Q: The target is a glyoxalase/fosfomycin resistance/dioxygenase domain-containing protein from Thermotogae.

Target sequence: MEIQVATISVSSLERARVFYEEILGFEPDIFYEQTNWQSYKLDGTAGFGIIETPGLKRNRNSDILNFRITGVEELWNRIKDTVEIDTPLETTPYGILKFVIRDPDGFRIGFVEKIEA

Starting nanobody, numbered sequentially: QVKLEESGGGLVQAGGSLRLSCAASGSTFGTVFMGWFRQAPGKEREFVADIFRAAGTTYYADSVKGRFTIYRDNYKNTVYLQMNSLKPEDTAVYYCNAVDQLSSRIYWGQGTQVTVSS

This is the structural model for those sequences.
């Protein structure tokens, strides 16, 4: 079993595209204008998408998507002053380097890297 | 590859009903949206209805809201368009489409003719 594509709701597609593409550096894949859905390429077969949902309320839940990347500390230093921080950069006891931010609608986005020899 | 096969078109009197079917086959795992467009003679292809497969959310063109209903059967990879209160201006070739994330492509069926007589 694997995730096909994880799609989250956003209140403004234009604002979210700036956040995910220009700030976070996600690579756009398909724009489906009929539903205002933008997908992004990830490594492997899984995908990520955003879909414009009129009337969306700010997300206050603990829902999260974690993205495993290389260079988590580099990304943190690049964006930490331009995004809403949920959990600052930290190292876990099991050698995980991670931080969590919130997108413009409050959805939590985590970035995770395993640090091992 | 996604293959789409439409059926259910035909001739109907104004005020009547038809149900279109679109069966998807092949590598359908990555399909995110399935929907319907139509093209009348001398006009550009226009959006009719769409469904977001994961959530079941539906989308409609203003010209068909309240008359047409899109719904799915995920077990058969089939999407339906129930068309009620048909008007002569609904006469067109109806095309099924599928938006596939894995292949980064939009697939189209061959089309099925709907003719509404006055």
């Amino acid at each position: 079993m694997e995730i096909q594509v994880a799609t989250i709701s956003v209140s403004s597609l234009e604002r979210a595209r700036v956040f995910y593409e220009e700030i976070l550096g996600f690579e756009p894949d398909i724009f489906y204008e009929q539903t205002n859905w933008q997908s992004y390429k990830l490594d492997g077969t899984a995908g990520f998408g955003i879909i414009e949902t009129p009337g969306l309320k700010r997300n206050r839940n603990s829902d999260i998507l974690n993205f495993r990347i290389t260079g988590v500390e580099e990304l943190w230093n690049r964006i930490k002053d331009t995004v809403e921080i949920d959990t600052p950069l930290e190292t876990t006891p099991y050698g995980i380097l991670k931080f969590v931010i919130r997108d413009p609608d409050g959805f939590r986005i985590g970035f995770v890297e395993k640090i091992e020899a | 590859q996604v293959k789409l096969e439409e059926s259910g078109g035909g001739l109907v009197q104004a005020g009547g009903s038809l149900r279109l079917s679109c069966a998807a086959s092949g590598s359908t795992f990555g399909t995110v949206f399935m929907g319907w467009f139509r093209q009348a003679p001398g006009k550009e292809r226009e959006f009719v209805a769409d469904i977001f497969r994961a959530a079941g959310t539906t989308y409609y063109a203003d010209s068909v809201k309240g008359r047409f209903t899109i719904y799915r059967d995920n077990y058969k990879n089939t999407v339906y368009l129930q068309m009620n209160s048909l008007k002569p201006e609904d006469t067109a070739v109806y095309y099924c489409n599928a938006v596939d994330q894995l292949s980064s492509r939009i697939y189209w069926g061959q089309g099925t003719q709907v003719t509404v007589s006055s």

A: Every structure and outcome here is a computed prediction, with no laboratory measurement behind it.

Q: What does Gly30Phe + Phe33Met do to the nanobody?

A: It underperforms the starting baseline in silico by a wide margin, with no reliable pose. In CDR1, Gly30 only grazed target Gln4, while Phe33 lay against target Tyr32, Thr35, Trp37 and Ile51. Flexible methionine may fill that aromatic patch poorly, or the bulk at 30 may interfere.

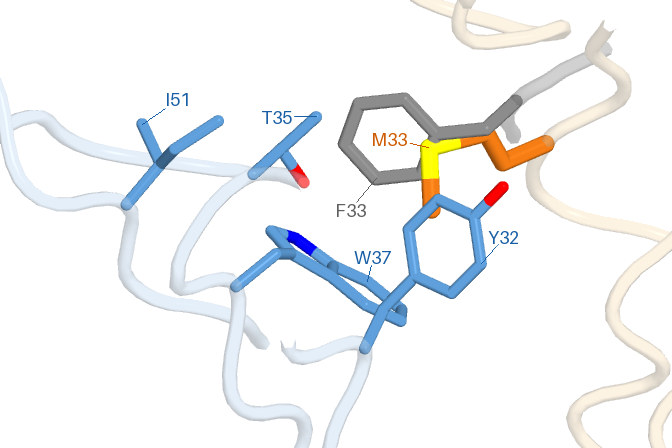
Phe33Met beside target Tyr32, Thr35, Trp37 and Ile51, with the old side chain gray, the new orange and target residues blue. In every panel, a dashed line is a polar contact in that particular model; the text counts only contacts that most of the models share.

Q: And Phe29Ser?

A: It roughly matches the baseline in silico and is not kept. This CDR1 position stops packing against target Gln4 but retains its backbone hydrogen bond there, so the ring seems dispensable.

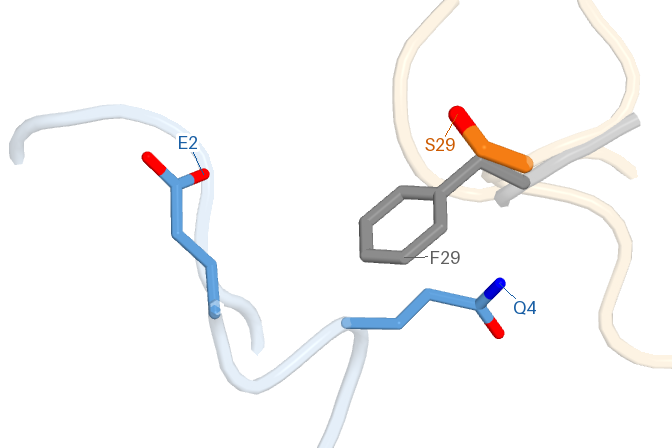
Phe29Ser with target Glu2 and Gln4.

Q: How does Thr31Ile + Gln101Phe fare?

A: About level in silico, so the baseline stays. CDR1 position 31 loses its faint touch on target Gln4. In CDR3, Gln101 rested on target Val5 and Trp37, whereas phenylalanine meets Val5, Ser39 and Gly47. Binder Phe52 gains target Ile51 while binder Leu102 loses target Thr45, and these shifts may cancel.

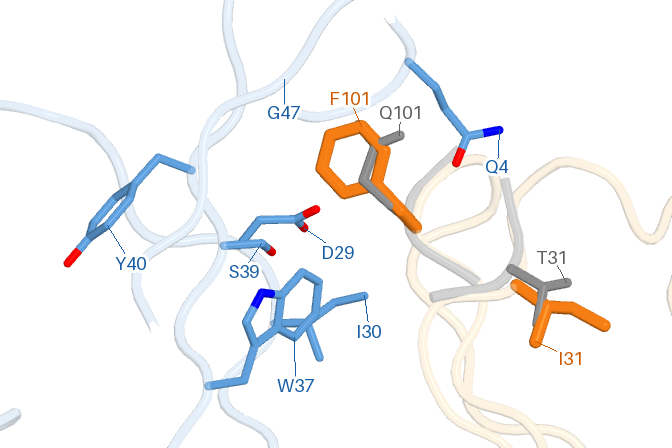
Gln101Phe and Thr31Ile near target Gln4, Trp37, Ser39 and Gly47.

Q: What about Phe29Ser + Gln101Met?

A: This pair underperforms heavily in silico and cannot be placed with confidence. Since Ser29 alone was harmless, suspicion falls on methionine or the combination. The old contacts don't explain why position 101 would accept phenylalanine but not methionine.

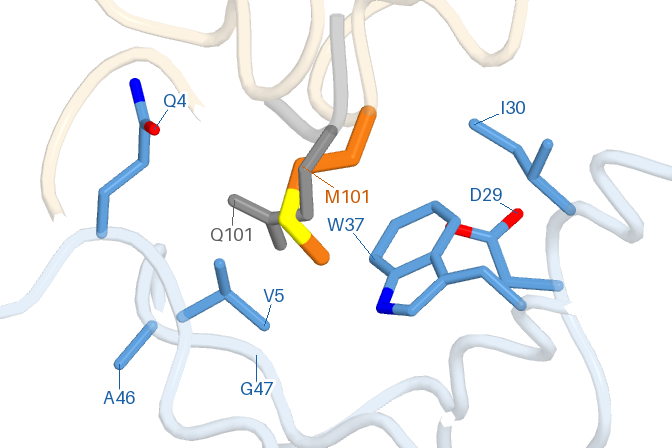
Gln101Met near target Val5, Asp29 and Trp37.

Q: Next is Asp50Ile + Ser104Glu + Ile106Val.

A: In silico it underperforms badly, leaving no dependable pose. Asp50 in CDR2 hydrogen-bonded to target Tyr32. In CDR3, Ile106 leaned on the same ring, and Ser104 hydrogen-bonded to target Asp29 and Lys41. Glutamate might be repelled by Asp29, but no edit is isolated.

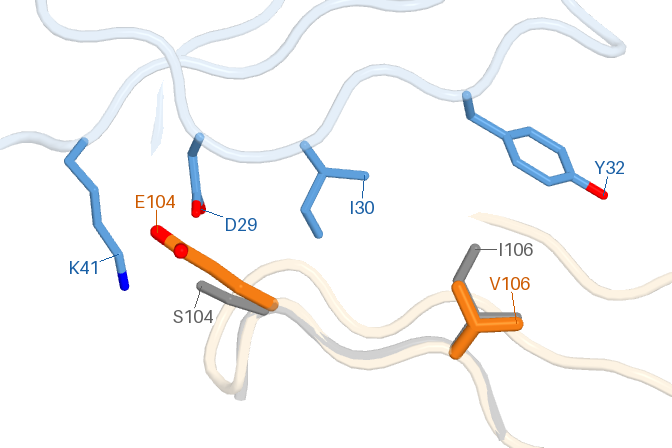
Ser104Glu and Ile106Val, overlaid on the baseline pose, with target Asp29, Ile30, Tyr32 and Lys41.

Q: And Thr31Ile by itself?

A: It makes no real difference in silico and is set aside. Both side chains just brush target Gln4, so removing the hydroxyl apparently costs little.

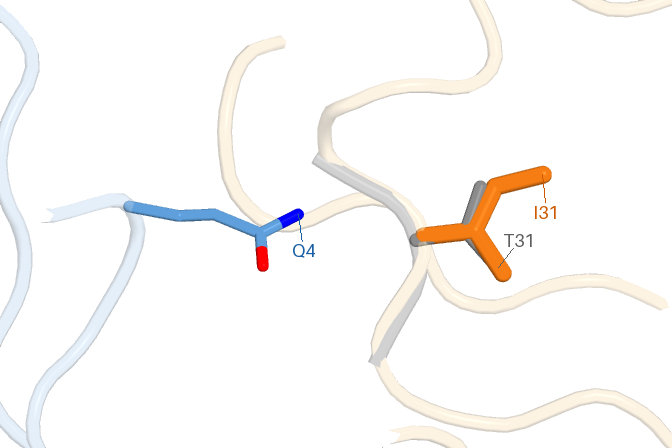
Thr31Ile beside target Gln4.

Q: What comes of Phe33Leu + Phe52Tyr + Ile106Phe?

A: The variant plainly underperforms in silico, and its pose is uncertain. Leucine offers the target's Tyr32 and Trp37 less surface. Tyrosine adds a hydroxyl where CDR2's Phe52 met target Thr7, and Phe106 could crowd target Tyr32. Any of these might be responsible.

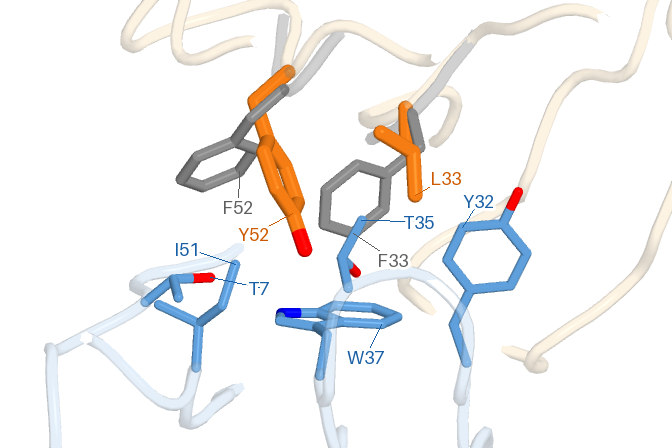
Phe33Leu and Phe52Tyr, overlaid on the baseline pose, with target Thr7, Tyr32, Trp37 and Ile51.

Q: How about Phe29Tyr + Gly30Gln + Ser104Tyr?

A: It strongly underperforms in silico, without a credible pose. The CDR1 edits add bulk near target Gln4, and a large ring replaces the serine that bonded to target Asp29 and Lys41. Crowding at either site is plausible.

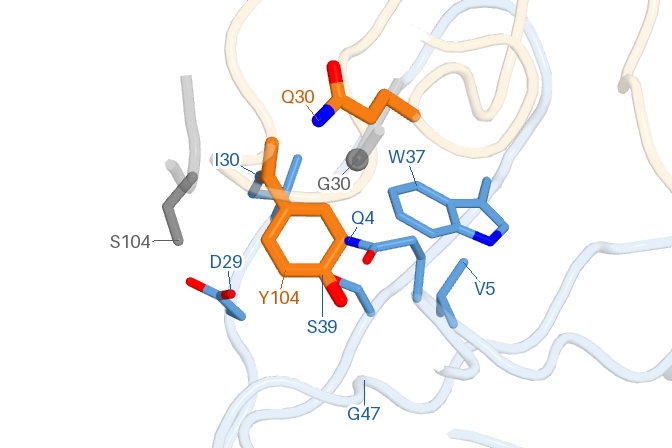
Ser104Tyr and Gly30Gln with target Gln4, Asp29 and Ile30.

Q: What happens with Phe29Ser + Leu102Phe?

A: It outperforms in silico and becomes the baseline. Leu102 in CDR3 touched target Thr45, and phenylalanine also reaches target Gln4, where Ser29 keeps its backbone bond. Binder Thr31 gains a backbone hydrogen bond to Gln4, and binder Gln101 now hydrogen-bonds to target Asp29 and Ser39. With Ser29 neutral alone, the larger ring probably drives the gain, though it may need the serine.

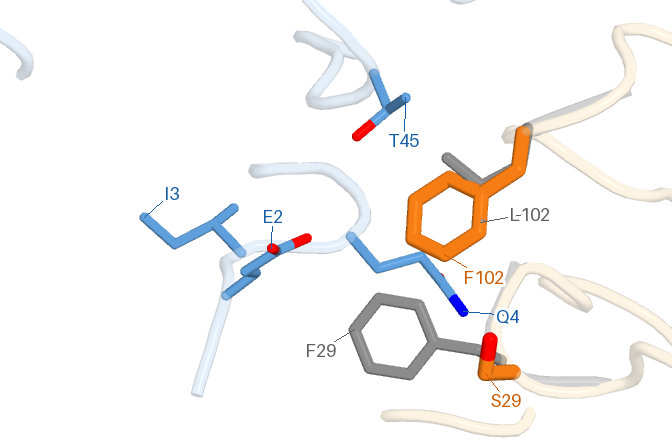
Leu102Phe and Phe29Ser near target Glu2, Gln4 and Thr45.

Q: The next round is Tyr59Ile + Asn97Asp.

A: It underperforms the new baseline sharply in silico, and no trustworthy pose emerges. Tyr59 in CDR2 covered target Thr35, and Asn97 in CDR3 hydrogen-bonded to target Tyr32. Losing the ring could hurt, as could swapping a neutral amide for a charge that cannot donate hydrogen bonds.

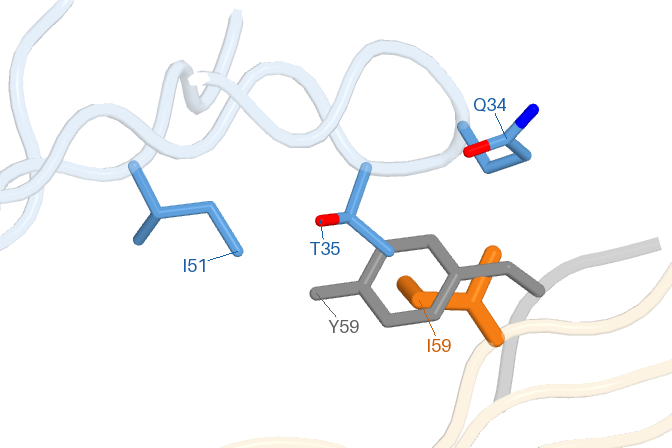
Tyr59Ile with target Gln34, Thr35 and Ile51.

Q: And Gly30Arg + Asp50Gly + Ser104Asn?

A: Here the design underperforms severely in silico, with its placement unresolved. Glycine removes the side chain that met target Tyr32 and Thr35. Asparagine may not reproduce serine's bond to target Asp29, and arginine adds bulk and charge near target Gln4. Their effects can't be separated.

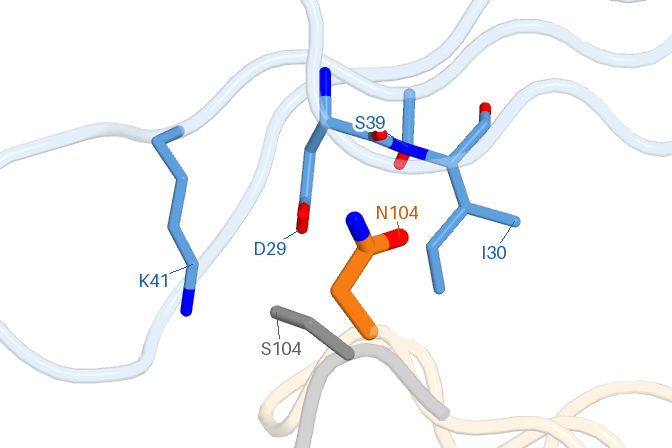
Ser104Asn, overlaid on the baseline pose, with target Asp29, Ile30, Ser39 and Lys41.

Q: What does Gln101Leu + Phe102Leu give?

A: A design that greatly underperforms in silico and lacks a convincing pose. Leu101 cannot make glutamine's hydrogen bonds to target Asp29 and Ser39, and Leu102 gives up the ring that reached target Gln4. This likely undoes what the baseline had gained.

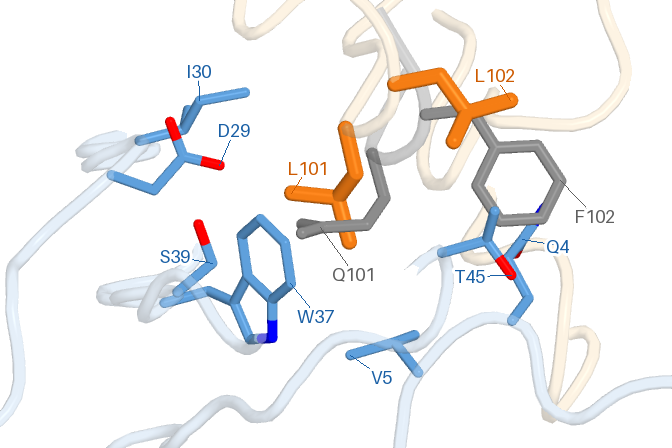
Gln101Leu and Phe102Leu with target Gln4, Asp29, Ser39 and Thr45.

Q: How does Asp50Thr do?

A: Threonine outperforms aspartate in silico and is carried forward. It still packs against target Tyr32, but gives up the hydrogen bond to it and the contact with target Thr35. Binder Phe102 picks up target Glu2, while binder Ile106 leaves Tyr32. The contacts don't explain the gain, but a small neutral residue may be easier to bury than a carboxylate.

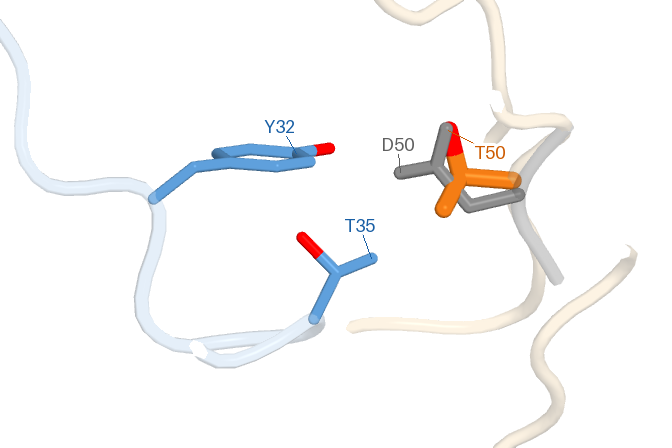
Asp50Thr beside target Tyr32 and Thr35.

Q: And Val32Leu?

A: That edit alone underperforms dramatically in silico, and the pose becomes unreliable. Val32 in CDR1 sat against target Trp37. Leucine is just as nonpolar but longer and differently branched, suggesting a tight shape requirement.

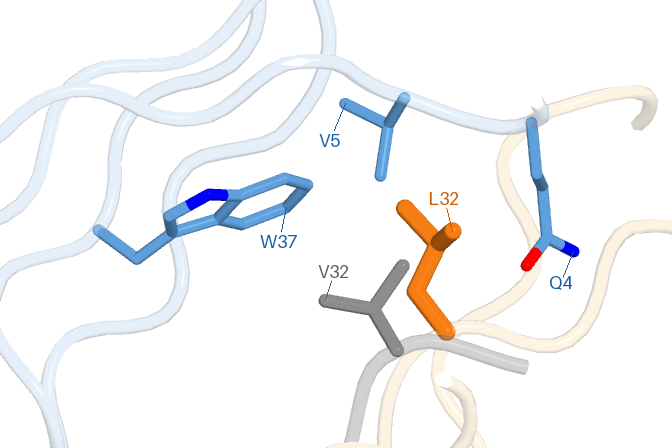
Val32Leu with target Gln4, Val5 and Trp37.

Q: What of Thr31Ile + Met34Arg + Arg53Leu?

A: Together they outperform in silico, giving a new baseline. Ile31 keeps the backbone hydrogen bond to target Gln4, and binder Ile106 returns to target Tyr32. Neither position 34 in CDR1 nor 53 in CDR2 has a lasting target contact, before or after. The effect may be indirect, through loop shape, and no single edit can be credited.

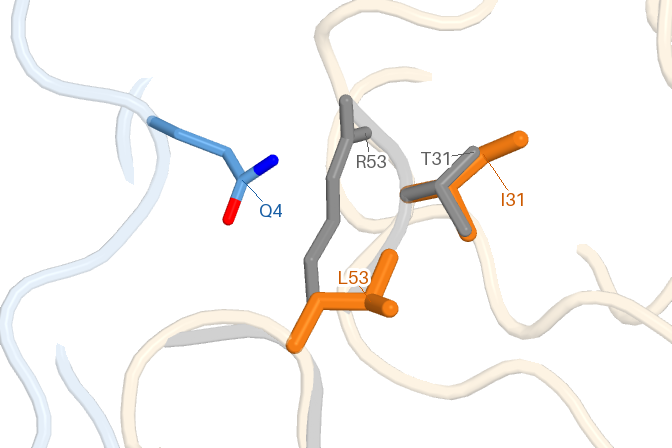
Thr31Ile and Arg53Leu, shown with target Gln4.

Q: Then Gly30Asp + Phe33His + Phe102Trp?

A: In silico this underperforms by a long way and yields no secure pose. Histidine brings polarity against target Tyr32 and Trp37, tryptophan may overfill the space by target Gln4 and Thr45, and aspartate restricts a backbone that glycine left flexible. Each is a possible cause.

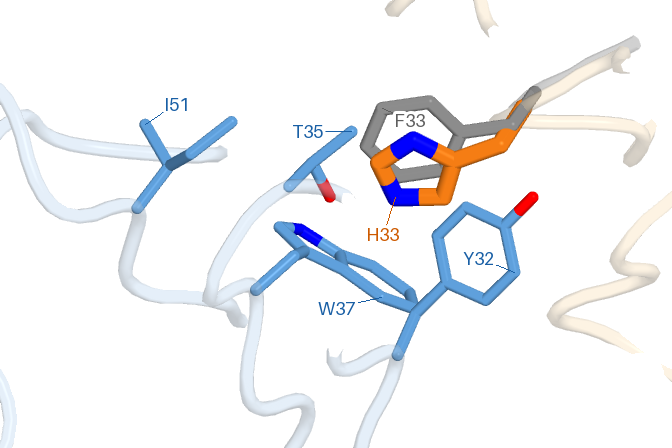
Phe33His with target Tyr32, Thr35, Trp37 and Ile51.

Q: And Phe33Leu + Phe102Leu?

A: It underperforms steeply in silico, again with no settled pose. Phe33 lay on target Tyr32, Thr35 and Trp37, and Phe102 on target Gln4 and Thr45. Leucine keeps the hydrophobicity but loses the flat ring, which probably matters at one or both sites.

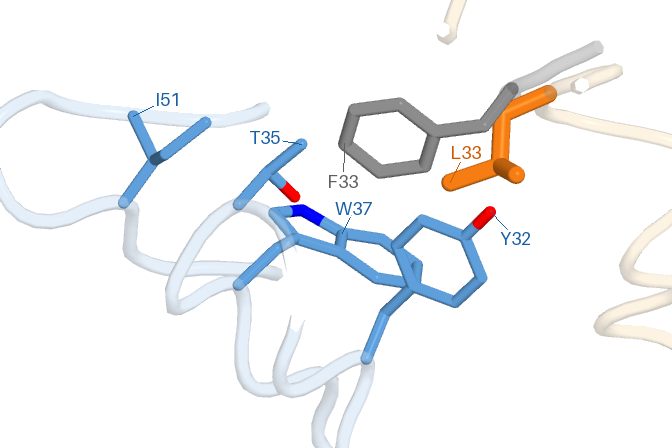
Phe33Leu with target Tyr32, Thr35, Trp37 and Ile51.

Q: Which design is best overall?

A: The one carrying Phe29Ser + Thr31Ile + Met34Arg + Asp50Thr + Arg53Leu + Leu102Phe. It far outperforms the start in silico, with a confidently predicted interface.

Final sequence: QVKLEESGGGLVQAGGSLRLSCAASGSTSGIVFRGWFRQAPGKEREFVATIFLAAGTTYYADSVKGRFTIYRDNYKNTVYLQMNSLKPEDTAVYYCNAVDQFSSRIYWGQGTQVTVSS

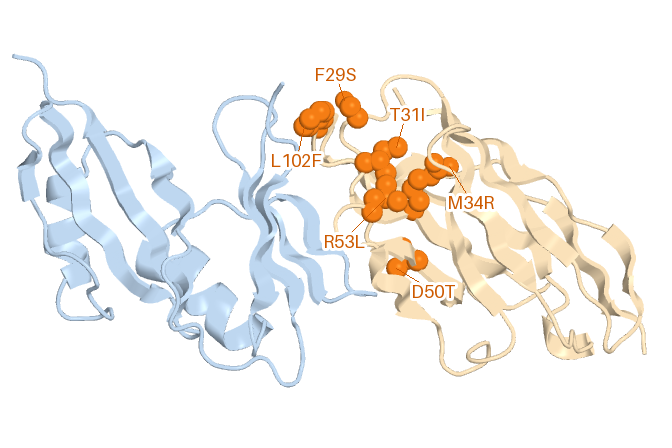
The final complex, with the target pale blue, the binder pale orange and side chains that differ from the start as orange spheres.

Q: What does this target want from a binder?

A: The predictions favor surrounding target Tyr32 with aromatic Phe33, small neutral Thr50, hydrogen-bonding Asn97 and nonpolar Val99 and Ile106. Compact Val32 suits target Val5 and Trp37. Target Gln4 takes backbone hydrogen bonds from binder positions 29 and 31, and shares the binder's Phe102 ring with target Thr45. Polar Gln101 and Ser104 bond to target Asp29, with Gln101 also reaching Ser39. Further binder rings complete the interface: framework Phe37 and Phe47 on target Gln34, Phe52 on Thr7 and Ile51, and Tyr59 on Thr35.

The clearest thing to avoid is leucine at binder position 32. Replacing Gly30, Phe33 or Ser104, or changing Phe102 once it is in place, also fares poorly in the predictions, though that evidence comes only from combined edits.